Client: The target is the Crinkler effector protein N-terminal domain-containing protein from Peronosporaceae.

Target sequence: MVVQAQLIMLRLECLLSTESENVRVVTVEISPNERISVLQDRLREELDAMEFQAKPDTTMILYHVQKQRLTYRQDPTTKLDVLFLDGVKASASDASSTAVLQNATQLVPWTIISWYLQDQQFTFPDAVDIVVVWKKSDEELV

Starting minibinder: SAERRVRRRFDELLAAFEAAQREGRLNREFFAEFNEELLDFDRLLKRHGSDEQAAEYDRILERMMDRLQRAIRQ

Co-folded model of the target and the binder:
């Protein structure tokens, strides 16, 4: 008899923060036993495949958004994703606003994914799990 | 130098963790405070750290976070 509780793959819906009005969500399948840094690497691979170019001297920062606060749905006519924040139609820039991210959890690269996402085993596919932000370092050499 | 600043900050993080461990404070409150310092260090390391520093400190920080998480889960 095989115990089936060993490895469960998460499907994480990751919203890319852009200045564009267009909603861009990338789906990443990853083991909850991987580190956040591996999720970052997977996202970089997806972005390279999309020819997305982050600004130089920026660091990818990941935020775990409160359950189901951000959802998205593909418009069947235009085939574009439409984003909803707390049930109200929103832009991609609204989703990465201070108001949203202030209540989100910023993810530490060296931490195991499951620490942050313990209840994510049965997520809805249309809910945004992660908001991806690129941020310049504020520190100067003194 | 930038590399020396990174090393100094890392040593401070290590010392803070070890102090918390000795004092039995590896708990959710410490995790919340330590996360903020780790996020600041991640930016410093990526901007100013050498490849050698990144490889070494990533290994150590991964082990530290594993110990912290196990302590909190208990």
């Amino acid at each position: 008899m095989v115990v089936q509780a060993q490895l469960i793959m998460l499907r994480l819906e990751c919203l890319l923060s852009t200045e564009s009005e267009n909603v861009r969500v990338v789906t990443v399948e990853i083991s909850p036993n991987e580190r956040i840094s591996v999720l970052q690497d997977r996202l970089r691979e997806e972005l390279d495949a999309m020819e997305f170019q982050a600004k130089p001297d920026t660091t990818m920062i990941l935020y775990h958004v409160q359950k189901q606060r951000l959802t998205y749905r593909q418009d069947p006519t235009t085939k574009l994703d439409v984003l909803f924040l707390d049930g109200v139609k929103a832009s991609a820039s609204d989703a990465s606003s201070t108001a949203v991210l202030q209540n989100a959890t910023q993810l530490v690269p060296w931490t195991i994914i499951s620490w942050y996402l313990q209840d994510q085993q049965f997520t809805f596919p249309d809910a945004v799990d992660i908001v991806v932000v690129w941020k310049k370092s504020d520190e100067e050499l003194v | 130098s930038a590399e020396r600043r990174v090393r100094r900050r890392f040593d401070e993080l290590l010392a803070a963790f070890e102090a918390a461990q000795r004092e039995g404070r590896l708990n959710r409150e410490f995790f919340a405070e330590f996360n903020e310092e780790l996020l600041d260090f991640d930016r410093l390391l990526k901007r100013h750290g050498s490849d050698e520093q990144a490889a070494e400190y990533d290994r150590i920080l991964e082990r530290m976070m594993d110990r912290l998480q196990r302590a909190i889960r208990q």

Consultant: Every structure and binding effect here is predicted, and none is measured.

Client: The first step is Leu39Ala+Lys46Asn. Binder Leu39 packs against target Gln106 and Val108, while Lys46 grazes target Arg44 and Thr59. True or false: this boosts predicted affinity.

Consultant: False; it drops sharply, and no reliable complex emerges. Alanine probably leaves too little side chain against Val108, though the pair is not separated here.

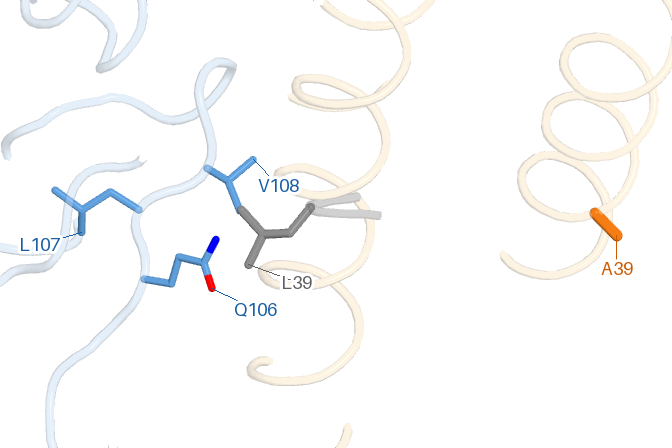
Leu39Ala overlaid on the earlier pose near Gln106 and Val108, with the old side chain gray, the new orange and target residues blue. Each close-up shows one of several predicted models, with close polar atoms joined by dashes; the discussion ignores those that don't recur across predictions.

Client: Binder Arg43 brushes target Ile61, and Gln69 lies against target Trp115. Is predicted binding enhanced by Arg43Leu+Lys46Asn+Gln69Leu?

Consultant: Yes, enhanced, so this becomes the running best. Leu43 packs on target Thr59, Asn46 grazes it, and Leu69 keeps the Trp115 contact. Binder Arg47 gains a salt bridge to target Glu139. Greasier surfaces may help, but no substitution earns individual credit.

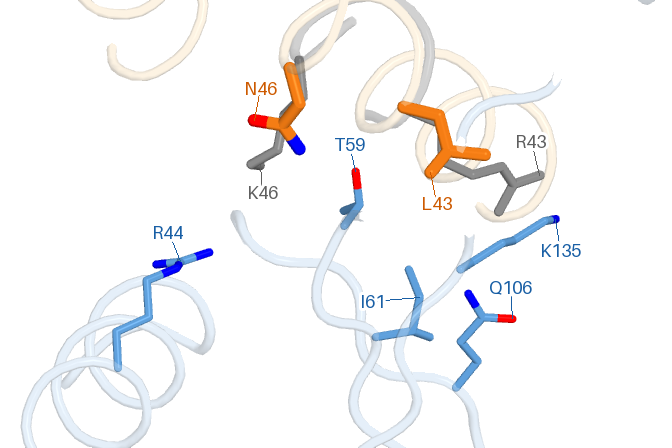
Arg43Leu+Lys46Asn near target Thr59, Ile61 and Lys135.

Client: Binder Leu38 rests on target Val108 and Trp110. Is Leu38Glu a favourable change?

Consultant: No, it is predicted to be strongly unfavourable, with no dependable binding position. Burying a carboxylate against these nonpolar side chains is probably too costly.

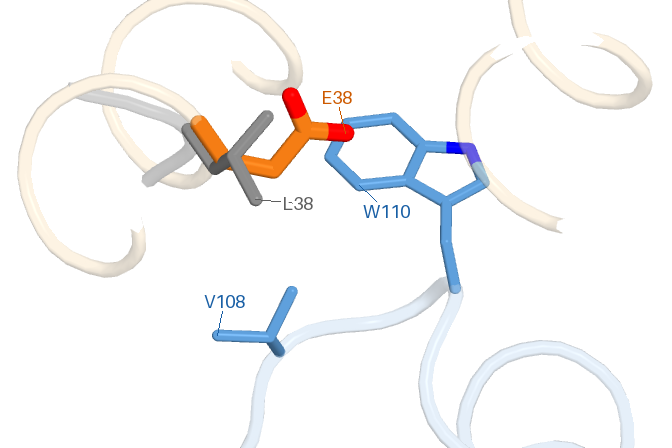
Leu38Glu overlaid on the earlier pose beside target Val108 and Trp110.

Client: Binder Phe31 packs on target Trp115, and His48 skims target Glu139. Does Phe31Tyr+His48Tyr retain, exceed or fall short of the running best?

Consultant: It exceeds it in predicted binding and takes its place. Tyr31 keeps the packing and adds a hydrogen bond to Trp115, while Tyr48 only skims target Glu139 and Glu140. The new bond is a plausible cause, though either tyrosine could contribute.

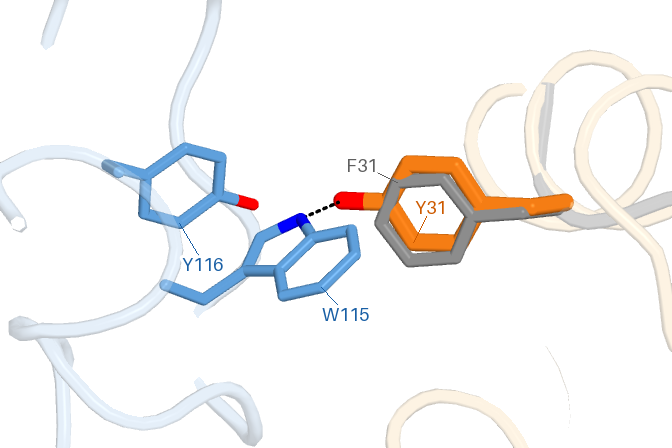
Phe31Tyr beside target Trp115 and Tyr116.

Client: Binder Leu61 sits against target Trp110. Is Leu61Ala worth synthesizing for tighter binding?

Consultant: No, it is expected to bind far worse. Ala61 still reaches Trp110, and binder Tyr31 gains a hydrogen bond to target Tyr116, but binder Asp42 loses target Pro109. A lone methyl probably supports the tryptophan poorly.

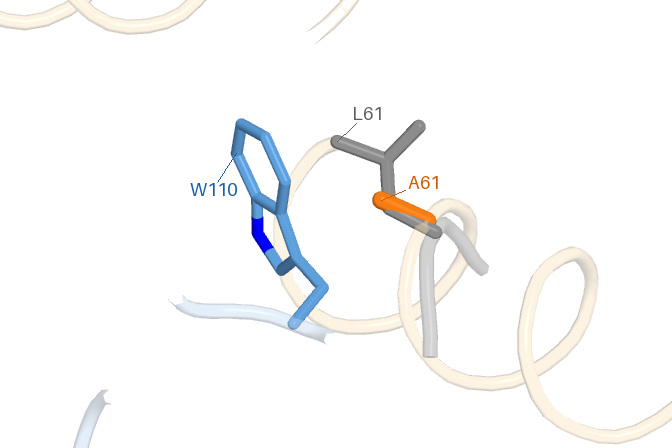
Leu61Ala beside target Trp110.

Client: Binder Arg5 grazes target Glu139 and Leu141, Leu39 covers target Gln106 and Val108, and Arg47 hydrogen-bonds to the backbone of target Ser137. True or false: Arg5Lys+Leu39Gln+Arg47Gly raises affinity.

Consultant: False; predicted affinity falls steeply, and the binder has no convincing placement. Glutamine makes a greasy contact polar, while glycine removes a hydrogen-bonding side chain and may loosen the helix. Either could be responsible.

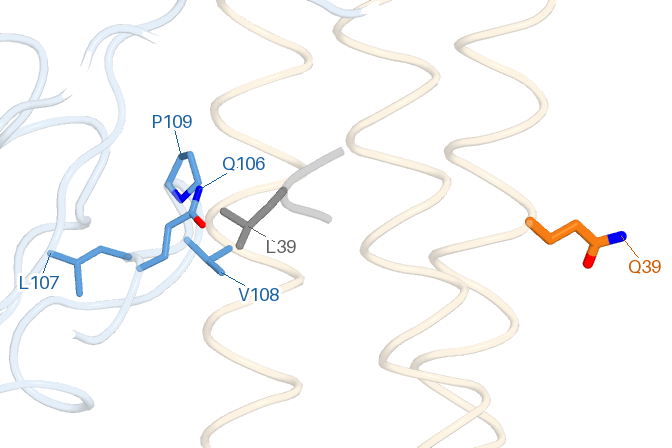
Leu39Gln overlaid on the earlier pose near target Gln106 and Val108.

Client: Binder Leu61 and Glu62 both touch target Trp110, and Glu62 forms a salt bridge with target Arg35. Does Leu61Met+Glu62Tyr enhance binding?

Consultant: No, predicted binding is greatly diminished, without a trustworthy complex. Tyrosine cannot form that salt bridge, and methionine may fit the tryptophan less well.

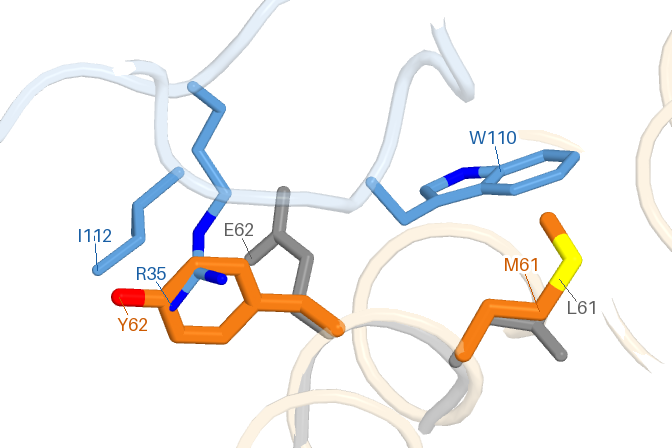
Leu61Met+Glu62Tyr overlaid on the earlier pose near target Arg35 and Trp110.

Client: Binder Asp42 nestles against target Pro109 and Trp110. Would Asp42Lys be favourable?

Consultant: No, it is modelled as highly unfavourable, and the docking becomes uncertain. Asp42 has no salt bridge to the target to lose, so lysine's length may matter as much as its charge.

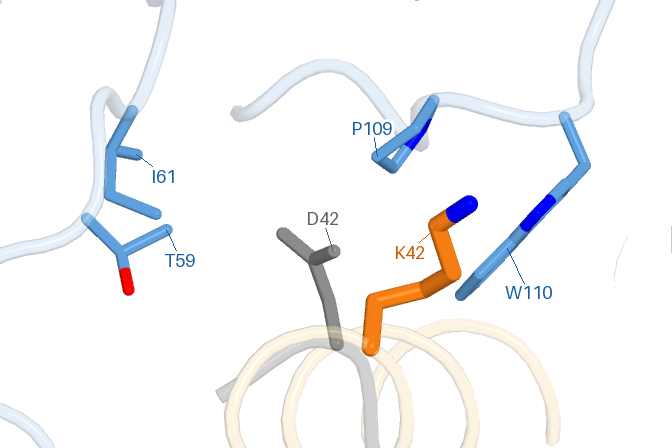
Asp42Lys overlaid on the earlier pose near target Pro109 and Trp110.

Client: Binder Arg28 brushes target Trp115, Leu39 meets target Gln106 and Val108, and Arg47 bonds to target Ser137. How does Arg28Lys+Leu39Ile+Arg47Gln compare with the running best?

Consultant: It falls short in the prediction. Lys28 has no lasting contact, Ile39 trades Val108 for target Ile61, and Gln47 merely grazes Ser137. These losses apparently outweigh a hydrogen bond gained between binder Tyr31 and target Tyr116.

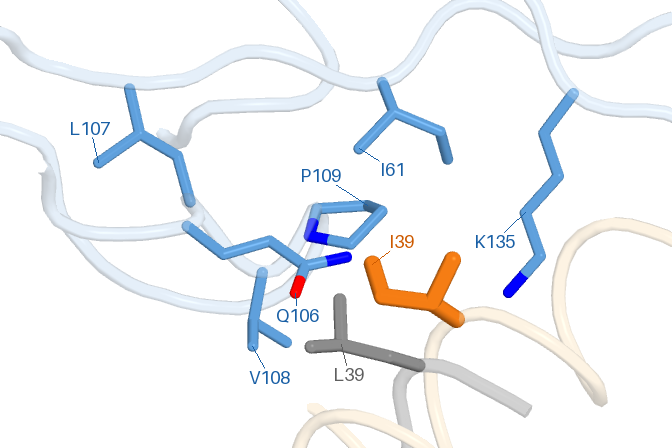
Leu39Ile near target Ile61, Gln106 and Val108.

Client: Binder Tyr31 and Ile72 pack on target Trp115, Tyr31 also hydrogen-bonding to it, and Leu61 supports target Trp110. Is Tyr31Val+Leu61Met+Ile72Leu worth making?

Consultant: No, it is predicted to bind much worse, with no credible arrangement. Valine lacks both the ring and the hydroxyl, and Leu61Met features in another large loss, so both are suspects.

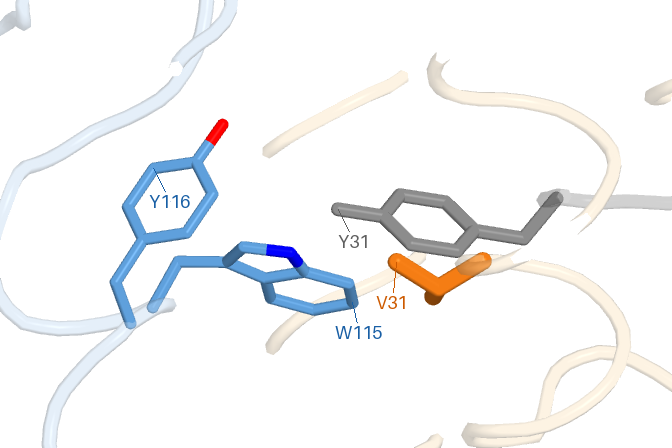
Tyr31Val beside target Trp115 and Tyr116.

Client: Binder Arg47 holds target Ser137, Leu61 touches target Trp110, and Glu62 pairs with target Arg35. True or false: Arg47Ile+Leu61Val+Glu62Asp boosts affinity.

Consultant: False; computed affinity goes far down, leaving no reliable pose. Isoleucine cannot make arginine's hydrogen bond, and valine shortens the reach toward Trp110. Both also suit helices less well, which may contribute.

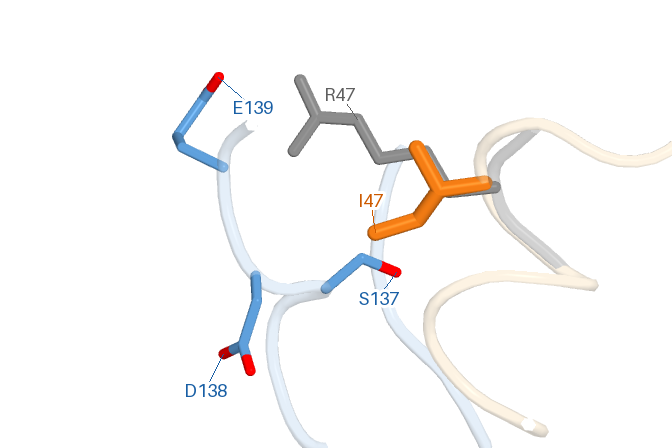
Arg47Ile overlaid on the earlier pose near target Ser137 and Glu139.

Client: Binder Leu39 lies on target Gln106 and Val108, Asn46 now packs on target Thr59, and Asp66 forms a salt bridge with target Arg35. Is binding enhanced by Leu39Phe+Asn46Gln+Asp66Trp?

Consultant: No, the prediction is much weaker binding and no settled complex. All three side chains grow, so crowding is plausible, and tryptophan gives up the charge pairing.

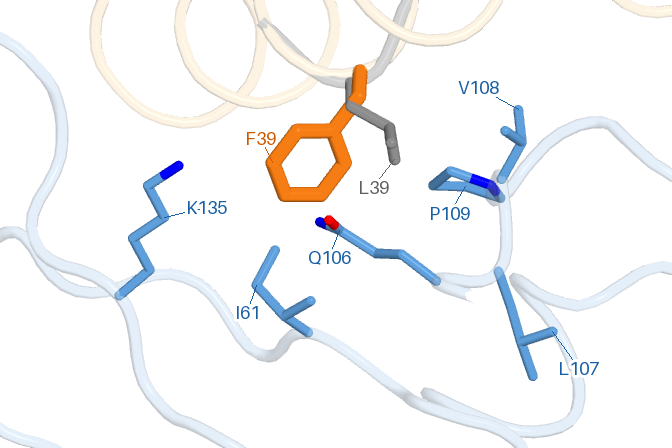
Leu39Phe overlaid on the earlier pose near target Ile61, Gln106 and Val108.

Client: Binder Leu43 contacts target Thr59 and Lys135, and Met65 contacts target Trp110. Is Leu43Asp+Met65Leu favourable?

Consultant: No, it is expected to be very unfavourable, with no secure docking. Despite the nearby lysine, aspartate may be too short and polar for this patch. Branched leucine might also fit Trp110 less well than flexible methionine.

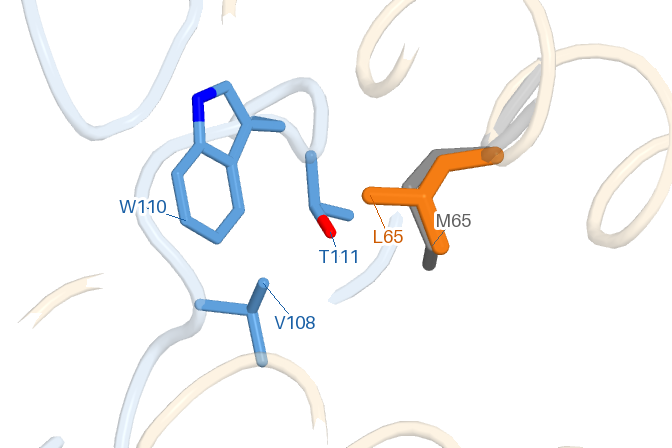
Met65Leu overlaid on the earlier pose near target Val108 and Trp110.

Client: Binder Arg5 skims target Glu139 and Leu141, Leu43 meets target Thr59 and Lys135, and Glu62 touches target Arg35 and Trp110. Does Arg5Leu+Leu43Met+Glu62Asp retain, exceed or fall short of the running best?

Consultant: It roughly retains the predicted binding, so the running best stands. Leu5 packs on Glu139, Met43 on Thr59 and target Ser137, and Asp62 keeps the Arg35 salt bridge while leaving Trp110. Conserving greasiness at 43 and charge at 62 seems sufficient, although gains and losses could be cancelling.

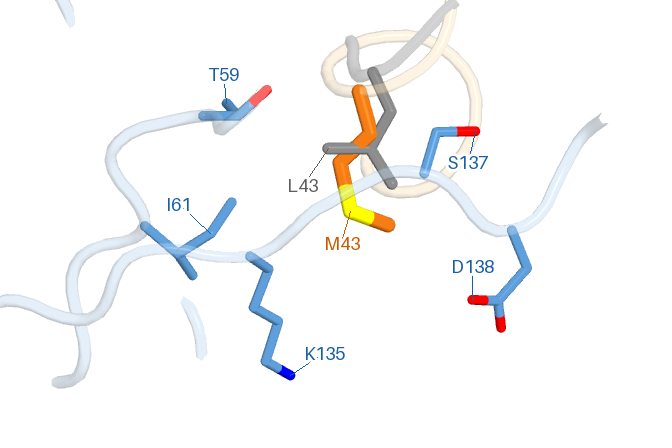
Leu43Met near target Thr59, Lys135 and Ser137.

Client: Binder Arg28 grazes target Trp115, and Leu38 covers target Val108 and Trp110. Is Arg28Ala+Leu38His worth synthesizing?

Consultant: No, far weaker binding is predicted, with no dependable placement. Since Leu38Glu alone is similarly damaging, the polar histidine is the likelier cause.

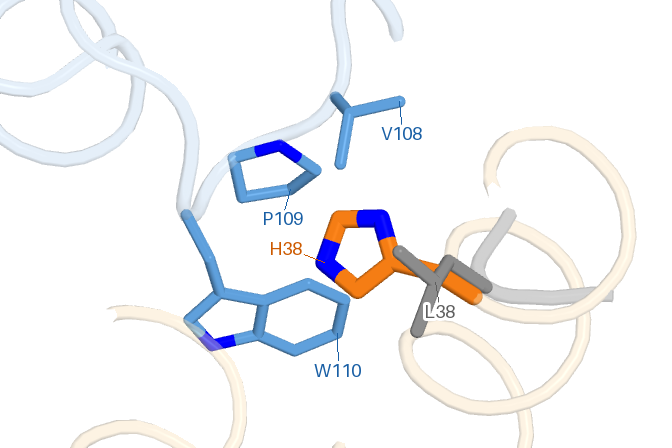
Leu38His overlaid on the earlier pose near target Val108 and Trp110.

Client: Binder Leu39 touches target Gln106 and Val108, Glu62 pairs with target Arg35, and Leu69 rests on target Trp115. True or false: Leu39Ile+Glu62Lys+Leu69Asn increases affinity.

Consultant: False; modelled affinity goes down. Ile39 and Asn69 keep those contacts, but Lys62 puts a positive charge beside Arg35, and binder Arg47 loses its hydrogen bond to target Ser137. Repulsion probably contributes.

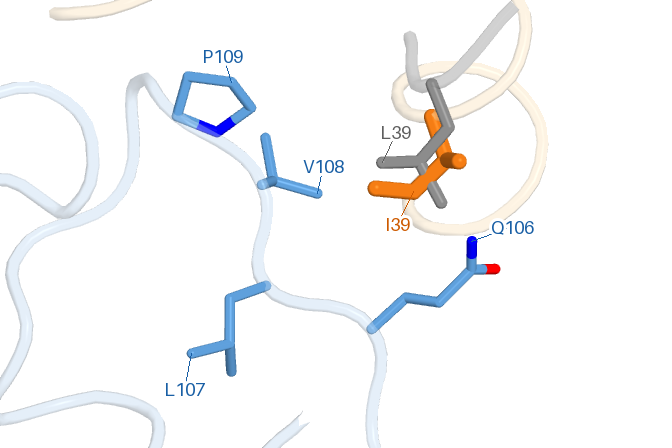
Leu39Ile near target Gln106 and Val108.

Client: Binder Leu43 packs on target Thr59 and Lys135, while Tyr48 brushes target Glu139 and Glu140. Does Leu43Gln+Tyr48His enhance binding?

Consultant: No, predicted binding is diminished. Gln43 keeps both contacts and adds a hydrogen bond to the Lys135 backbone, but His48 makes no steady contact and binder Tyr31 stops packing on target Trp115. The extra bond seemingly cannot repay the lost packing.

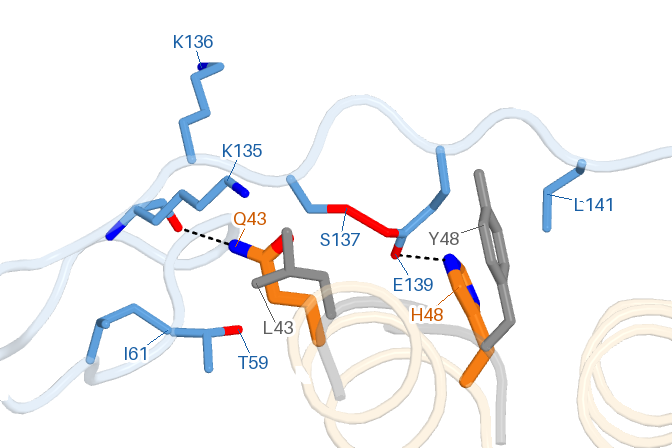
Leu43Gln+Tyr48His near target Thr59, Lys135 and Glu139.

Client: Binder Ile72 lies against target Trp115. Is Ile72Leu favourable?

Consultant: Yes, it is predicted to be favourable and becomes the running best. Leu72 touches the same tryptophan, so the contacts do not explain the gain; leucine's stronger helix preference might. The earlier loss involving Ile72Leu therefore probably comes from its companion substitutions.

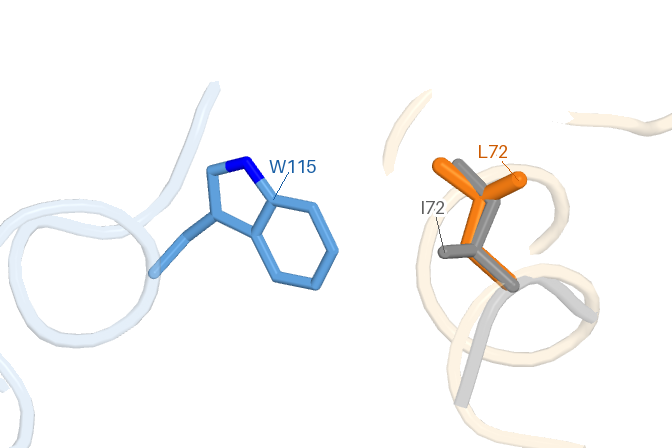
Ile72Leu beside target Trp115.

Client: Which design is best overall?

Consultant: This one, carrying Phe31Tyr+Arg43Leu+Lys46Asn+His48Tyr+Gln69Leu+Ile72Leu. It is predicted to bind far better than the start, with a confidently modelled interface.

Final sequence: SAERRVRRRFDELLAAFEAAQREGRLNREFYAEFNEELLDFDLLLNRYGSDEQAAEYDRILERMMDRLLRALRQ

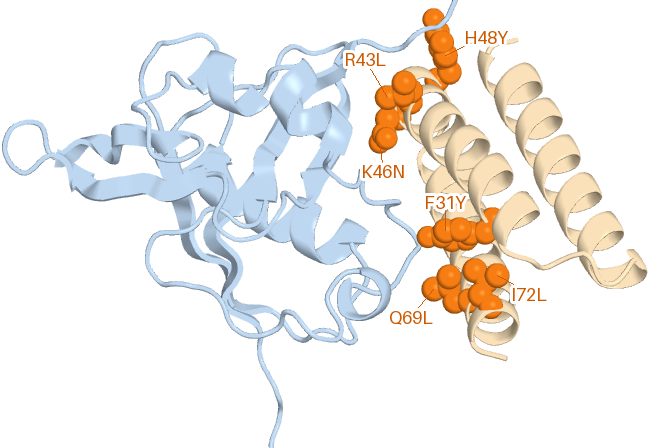
The final complex, with the target pale blue, the binder pale orange and side chains differing from the start as orange spheres.

Client: What does this target want from a binder?

Consultant: The predictions favour close packing around two target tryptophans, supplied by the binder's second and third helices. Trp110 and neighbouring Val108 and Pro109 are covered by binder Leu38, Leu39, Asp42, Leu61 and Met65, with a hydrogen bond to Trp110 from Asp58, which is never varied. Single substitutions argue against an acid at 38, lysine at 42 and alanine at 61. Every replacement of Leu39 also fares worse, though always alongside other changes.

At target Trp115, the predictions favour binder Tyr31, offering a ring and a hydroxyl, and leucines at 69 and 72, with only Leu72 isolated as a gain. Combined substitutions further suggest keeping acids at binder 62 and 66 facing target Arg35, a nonpolar residue at 43 against target Thr59, and Arg47 beside target Ser137. Avoid polar groups in the greasy centre, positive charge near Arg35, and trading packing for an extra hydrogen bond.